# Side-chain choices in a minibinder for DinB

The target is the damage-inducible protein DinB, from the Terrabacteria group.

Target sequence: MLTTDKLFRHMAWANQQLILGLRQLPDAALSAFVANEQWTVAEILRHIVSAADWYGHRLTGKPETEFSAPRAMQDLTQYLDMAARFDEELRLAAQAPDAMLEHLNAGRPEVWARSTILSQAIHHATEHRAQLVSALEAKGFNGINLDDLDLWAFAKISGS

Starting minibinder sequence: QEPLTFATLLQALREADERGASAEELKRTLVRVAGARNPDKIDRAIVLGEEFKPLLERAQRERAGRSEDERRDRRRSLISRLVDRVMPR

The two are predicted to dock like this:
Amino acid sequence: MLTTDKLFRHMAWANQQLILGLRQLPDAALSAFVANEQWTVAEILRHIVSAADWYGHRLTGKPETEFSAPRAMQDLTQYLDMAARFDEELRLAAQAPDAMLEHLNAGRPEVWARSTILSQAIHHATEHRAQLVSALEAKGFNGINLDDLDLWAFAKISGS
Amino acid sequence: QEPLTFATLLQALREADERGASAEELKRTLVRVAGARNPDKIDRAIVLGEEFKPLLERAQRERAGRSEDERRDRRRSLISRLVDRVMPR
């Protein structure tokens, strides 16, 4: 039986590689965008990490962490820690049996399977990592290659 | 008419905040912009706007050893979280 564990381990690793790669770039890279100037690299990164935190909250009831988008590459040290914690919490949550969860969102009950929330977390991070790297490239910041973050790259370093 | 997206809603609220909108005005902007483009979002926007209003009011007034840049970042972060909740991914 295949499990989802590799997918969560890859997600956590890919997010770490993204943040570490960002730290090597000038602070100006945080302001890069493709089309909408509000959808900057800094905002996309906040969005990735905040979403993982929100999905963990929905799955376990844990309190959410408050944090701002990064202003400088120095701020990414906190992001490494937060992303590692939130992504690991999701990996551990994926080890429990599937179930339907009710969550009050804006006073309205929403009912979703645990597997739906957990699967969305993987796809969400994957899509937004690509968006983030596209924003870097659109403004000429060429320090991060998505090919270095994919499952083939992960398999090489993890031995499978 | 331009579709409602995370980016368009975020832009509308951030522009209002940059013009000095009160928390009540930010809530009204949220409801107006979301509702005009997607009526199914109206009830969610109303409830979330009320939930975030006291948080925004505190961030607008509280100085607590923070620089002006730090206070602006807190407001922007709250606005981003509010938009995250109204526009699920």
């Amino acid at each position: 039986m295949l499990t989802t564990d590799k997918l969560f381990r890859h997600m956590a690793w890919a997010n770490q590689q993204l943040i570490l790669g960002l730290r090597q770039l000038p602070d100006a890279a945080l302001s890069a965008f493709v089309a909408n100037e509000q959808w900057t690299v800094a905002e996309i990164l906040r969005h990735i990490v905040s979403a993982a935190d929100w999905y963990g909250h929905r799955l376990t009831g844990k309190p959410e962490t408050e944090f701002s988008a990064p202003r400088a590459m120095q701020d990414l040290t906190q992001y490494l820690d937060m992303a590692a914690r939130f992504d690991e919490e999701l990996r551990l949550a994926a080890q429990a049996p599937d179930a339907m969860l009710e969550h009050l969102n804006a006073g309205r009950p929403e009912v979703w399977a645990r597997s739906t929330i957990l699967s969305q977390a993987i796809h969400h991070a994957t899509e937004h990592r690509a968006q983030l790297v596209s924003a870097l490239e659109a403004k000429g910041f060429n320090g991060i290659n998505l090919d270095d973050l994919d499952l083939w790259a992960f398999a090489k370093i993890s031995g499978s | 008419q331009e579709p409602l997206t995370f980016a368009t809603l975020l832009q509308a609220l951030r522009e209002a905040d940059e013009r000095g909108a009160s928390a009540e005005e930010l809530k009204r902007t949220l409801v107006r912009v979301a509702g005009a483009r997607n009526p199914d979002k109206i009830d969610r926007a109303i409830v979330l706007g009320e939930e975030f209003k006291p948080l925004l009011e505190r961030a607008q007034r509280e100085r607590a050893g923070r620089s002006e840049d730090e206070r602006r970042d807190r407001r922007r972060s709250l606005i981003s979280r509010l938009v995250d909740r109204v526009m699920p991914r």

The structures and binding effects described here are model predictions, so experiments could tell a different story.

## Helix 4 against the target's Arg46 and Trp54

The first design changes Asp84Glu in the binder's helix 4, and it is a much poorer predicted binder than the starting sequence. Asp84 forms a salt bridge with the target's Arg46 and a hydrogen bond with neighboring His47. With glutamate there, the binder can no longer be placed reliably on the target. The charge is the same, but the side chain is one methylene longer, which suggests that reach matters at this position. The starting sequence remains the parent, the best design so far and the one on which the next change is made.

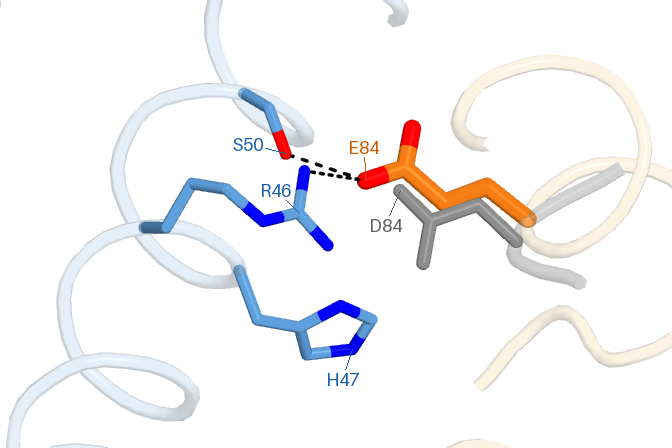
Asp84Glu, with the old side chain in gray, the new one in orange, and the target's Arg46, His47 and Ser50 in blue. Throughout, dashed lines are the polar contacts of just the one model drawn; only those that persist from model to model count as bonds in the text.

Next door, Arg85Ile also gives a far poorer predicted binder. The parent's arginine lies against the target's Trp54 and pairs with its Glu64, while the variant has no dependable binding arrangement. Isoleucine is hydrophobic, but it is short, branched and uncharged, so it cannot keep the salt bridge and may not reach the tryptophan ring.

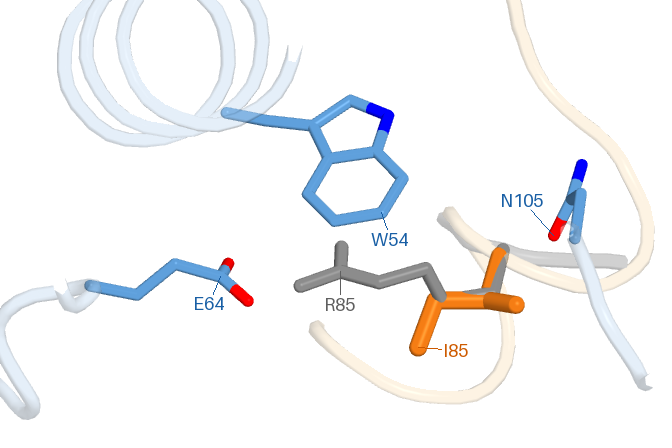
Arg85Ile laid onto the parent's pose, with the target's Trp54, Glu64 and Asn105.

With Ser80Gln, the design is again a much poorer predicted binder. Ser80 hydrogen-bonds to the target's Glu43 and sits against its Arg46. Glutamine can form hydrogen bonds too, yet the modelled complex becomes uncertain. A space that suits a small hydroxyl group probably has too little room for a long amide.

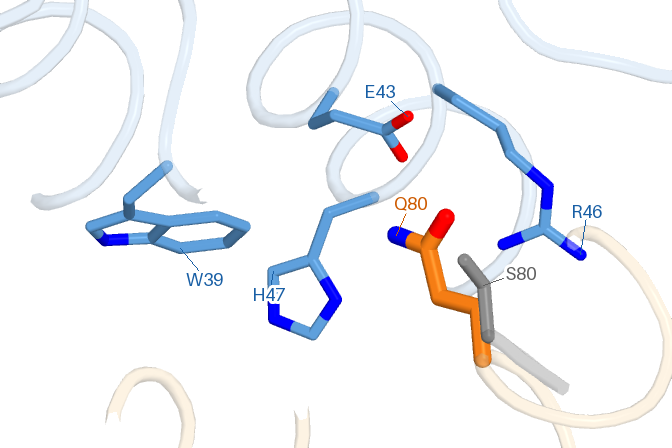
Ser80Gln beside the target's Trp39, Glu43, Arg46 and His47.

## Helix 3 and the loop around the target's Ala106

Arg44Pro, in the binder's helix 3, yields a far poorer predicted binder. Arg44 makes a salt bridge with the target's Glu110 in the parent, and no convincing complex emerges once it is replaced. Proline removes the charge, but it also lacks the backbone NH used in helical hydrogen bonding, so a distorted helix could be the larger problem.

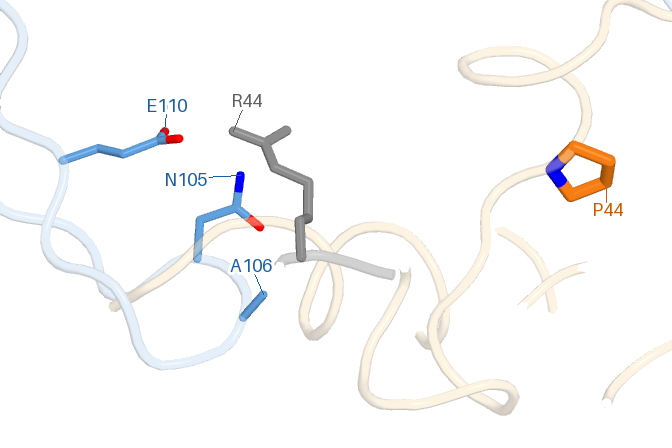
Arg44Pro overlaid on the parent's pose, near the target's Asn105, Ala106 and Glu110.

One turn along, the Leu48Lys design is a much poorer predicted binder as well. Leu48 rests on the target's Ala106, a small nonpolar contact, and the lysine variant finds no well-defined placement. An alanine methyl group offers nothing to compensate a charge drawn out of water, which may be why lysine suits this spot so badly.

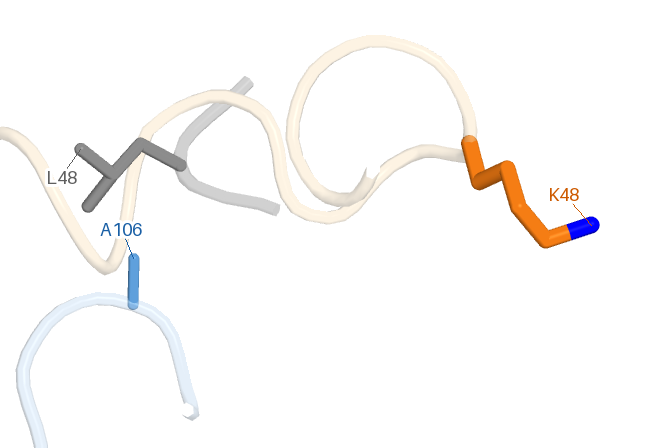
Leu48Lys superimposed on the parent's pose, with the target's Ala106.

## Helix 1 beside the target's Trp39

Phe6Gln, in the binder's helix 1, makes a better predicted binder. Phenylalanine lies against the target's Trp39 and His47, whereas glutamine keeps the Trp39 contact and hydrogen-bonds to His47. The rest of the helix gains contacts too: the Ala7 backbone bonds to the target's Asn36, Leu10 meets its Trp39, and Arg14 leans on its Gln38. A slimmer, polar side chain may let the whole helix settle more closely against this loop. Gln6 is carried forward in the new parent.

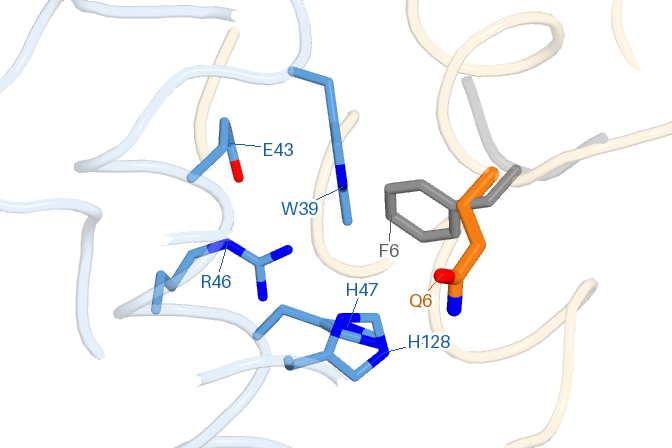
Phe6Gln among the target's Trp39, Glu43, Arg46, His47 and His128.

Adding Ala7Asn produces a far poorer predicted binder than that parent. Asparagine still touches the target's Asn36 and Trp39, but the backbone hydrogen bond to Asn36 disappears. The binder's Gln11 also loses its bond to Asn36, and Arg81 loses its salt bridge with the target's Glu64-region residue Glu66. Binder Asp69 gains a salt bridge with target Arg71. Such scattered effects suggest that the larger side chain shifts the binder as a whole.

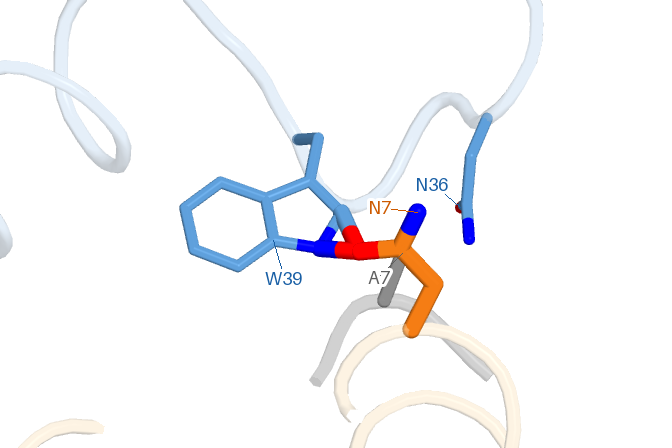
Ala7Asn next to the target's Asn36 and Trp39.

## Charges at the C-terminus and on helix 3

At the binder's C-terminus, Arg89Thr results in a much poorer predicted binder. Arginine only grazes the target's His47, Ala51, Tyr55, Gln120 and His124, and threonine stays in similarly faint contact with His47, Gln120 and His124. These small differences do not explain so large a drop.

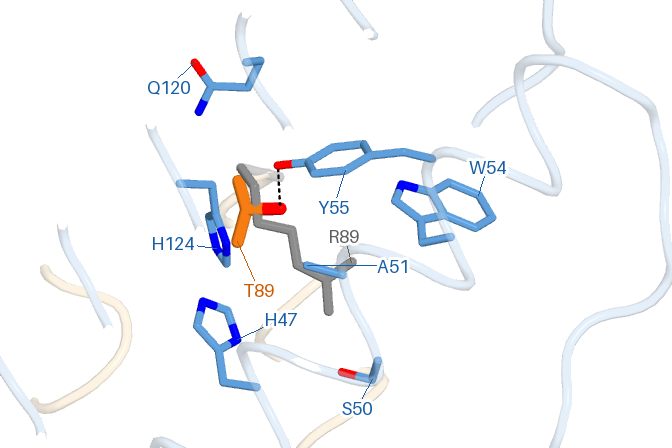
Arg89Thr with nearby target residues, including His47, Tyr55, Gln120 and His124.

Asp43Leu, on helix 3, likewise leaves a far poorer predicted binder. The binder's Asp43 lies against the target's Arg108 and forms a salt bridge with it. Leucine has a similar branched shape but no charge, and with it the binder's position becomes unreliable. The charge pairing therefore seems to be what counts here.

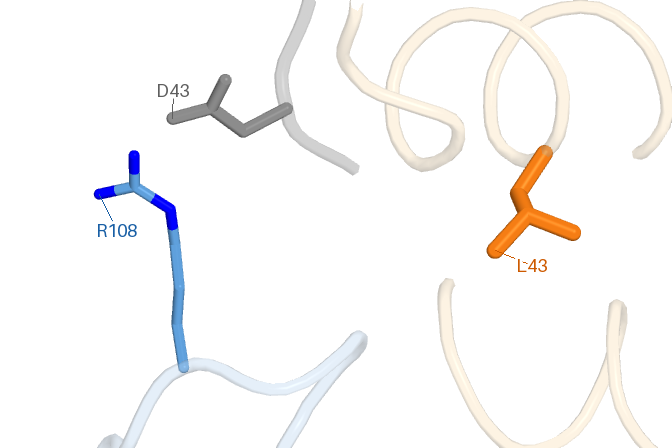
Asp43Leu laid onto the parent's pose, beside the target's Arg108.

## Helix 1 along the target's Asn36 to Glu43

Leu10Asn is a poorer predicted binder than the parent, which still carries only Phe6Gln. Leu10 nestles among the target's Gln38, Trp39 and Glu43, while asparagine merely brushes Glu43. The binder's Gln6 also loses its contacts with target Trp39 and His47, although Asp69 gains the salt bridge with target Arg71. Leucine's nonpolar bulk appears to help seat this part of the helix.

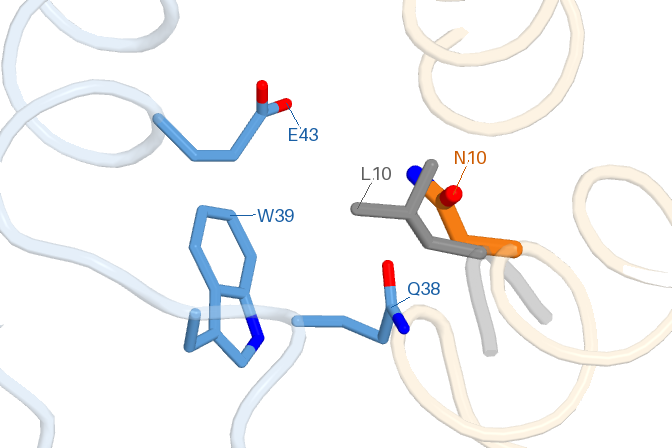
Leu10Asn facing the target's Gln38, Trp39 and Glu43.

A much poorer predicted binder comes from Ala7Gln. Glutamine retains alanine's backbone hydrogen bond to the target's Asn36 and its packing against Asn36 and Trp39, so the local contacts do not account for the result. Farther away, binder Arg72 comes close to the like-charged target Arg71, and Asp43 stops packing against target Arg108. As with asparagine, extra bulk at position 7 may be paid for elsewhere in the interface.

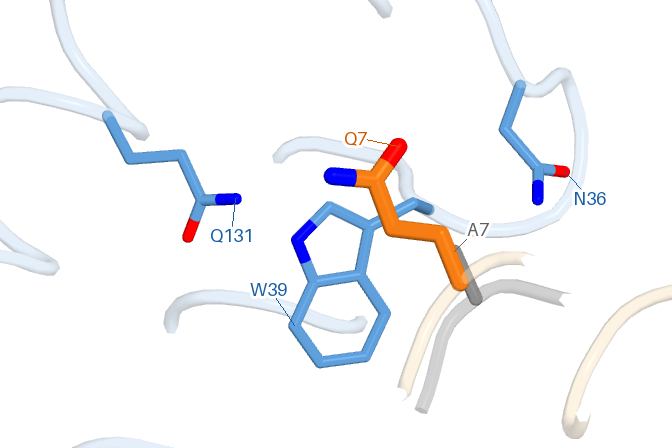
Ala7Gln with the target's Asn36, Trp39 and Gln131.

Leu10Thr gives a poorer predicted binder. Of leucine's contacts with the target's Gln38, Trp39 and Glu43, only a light touch on Trp39 survives. The binder's Arg14 no longer leans on Gln38, and the salt bridge from Asp69 to target Arg71 appears again without making up the loss. Both replacements for Leu10 are smaller and more polar, and both probably leave this patch underfilled.

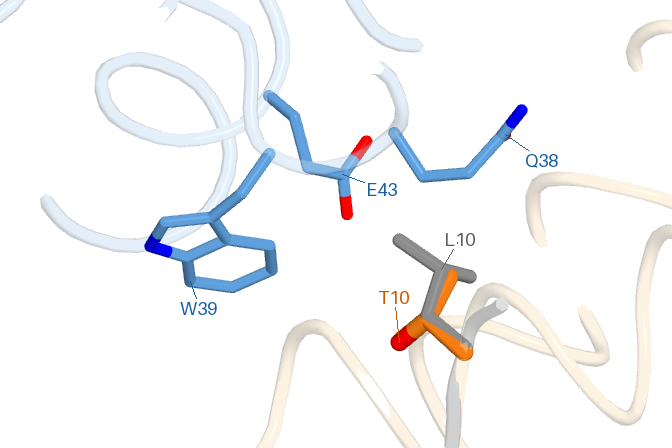
Leu10Thr alongside the target's Gln38, Trp39 and Glu43.

## Around the target's His47 and His124

With Arg89Tyr, the design is a better predicted binder. Where arginine only skims the surface, tyrosine rests against the target's His124. Meanwhile the binder's Gln6 trades its hydrogen bond to target His47 for a packing contact. A broad, rigid ring plausibly offers histidine a better surface than either flexible arginine or short threonine. The parent now carries Gln6 and Tyr89.

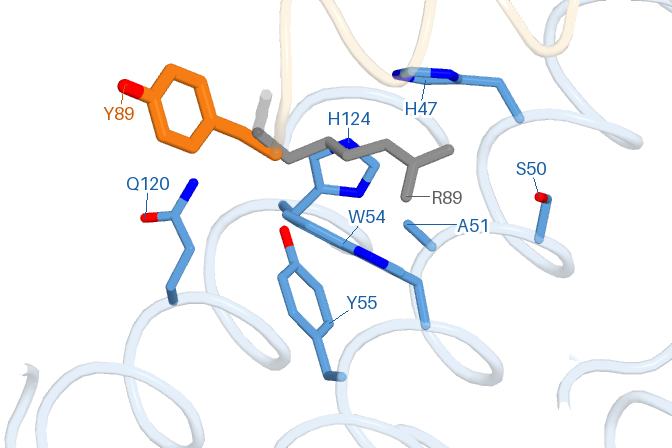
Arg89Tyr with surrounding target residues, including His47, Trp54, Tyr55 and His124.

Asp84Tyr turns this parent into a far poorer predicted binder. Aspartate's salt bridge with the target's Arg46 and hydrogen bond with its His47 give way to a complex too uncertain to interpret. Tyrosine is both bulky and uncharged. Since glutamate also fares badly here, the position seems to need a short side chain, most likely an acidic one.

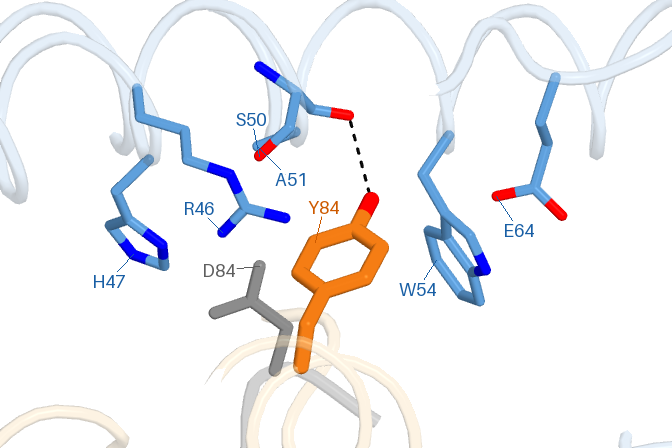
Asp84Tyr near target residues including Arg46, His47, Trp54 and Glu64.

## The helix 1 backbone at the target's Asn36

Ala7Gly makes a better predicted binder and is kept. Glycine gives up alanine's packing against the target's Asn36 and Trp39 but preserves the backbone hydrogen bond to Asn36. Other contacts go too: binder Gln6 with target His47, the packing of Arg14 on target Gln38, and the salt bridge from Arg44 to target Glu110. Losses alone do not explain an improvement. Still, the ranking of glycine above alanine, with asparagine and glutamine far behind, suggests that there is very little room for a side chain here.

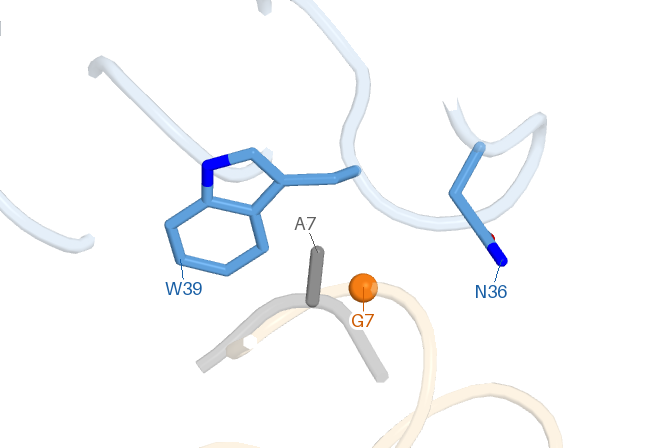
Ala7Gly beside the target's Asn36 and Trp39.

## The interface as a whole

The best design of the series combines Phe6Gln, Ala7Gly and Arg89Tyr. It is a far better predicted binder than the start, and its interface is modelled with confidence.

Final sequence: QEPLTQGTLLQALREADERGASAEELKRTLVRVAGARNPDKIDRAIVLGEEFKPLLERAQRERAGRSEDERRDRRRSLISRLVDRVMPY

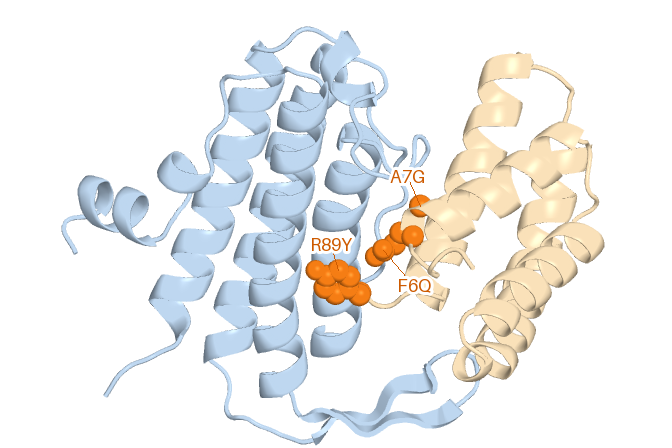
The whole final complex, with the target in pale blue, the binder in pale orange, and the side chains that differ from the start as orange spheres.

On the binder's helix 1, the predictions favor a close fit to the target's loop from Asn36 to Trp39. That means glutamine over phenylalanine at position 6, glycine at 7, and leucine's nonpolar bulk at 10. Gln11 and Arg14, neither of which is varied, add polar links to the target's Asn36, Gln38 and Glu43.

On helix 3, they favor an acid at position 43 for the target's Arg108 and a nonpolar residue at 48 for its Ala106. Arg44 ends up contacting the target's Asn105 and Ala106, so its earlier salt bridge looks dispensable. On helix 4, the preferred set is a small hydrogen-bonding serine at 80 for target Glu43, aspartate at 84 for target Arg46 and His47, and arginine at 85 for target Trp54 and Glu64. Tyrosine is favored at 89, although its main contact in the final model is a backbone hydrogen bond to the target's His47.

The predictions argue against larger side chains at binder positions 7, 80 and 84, small polar ones at 10 and 89, proline at 44, lysine at 48, and aliphatic replacements for the charges at 43 and 85.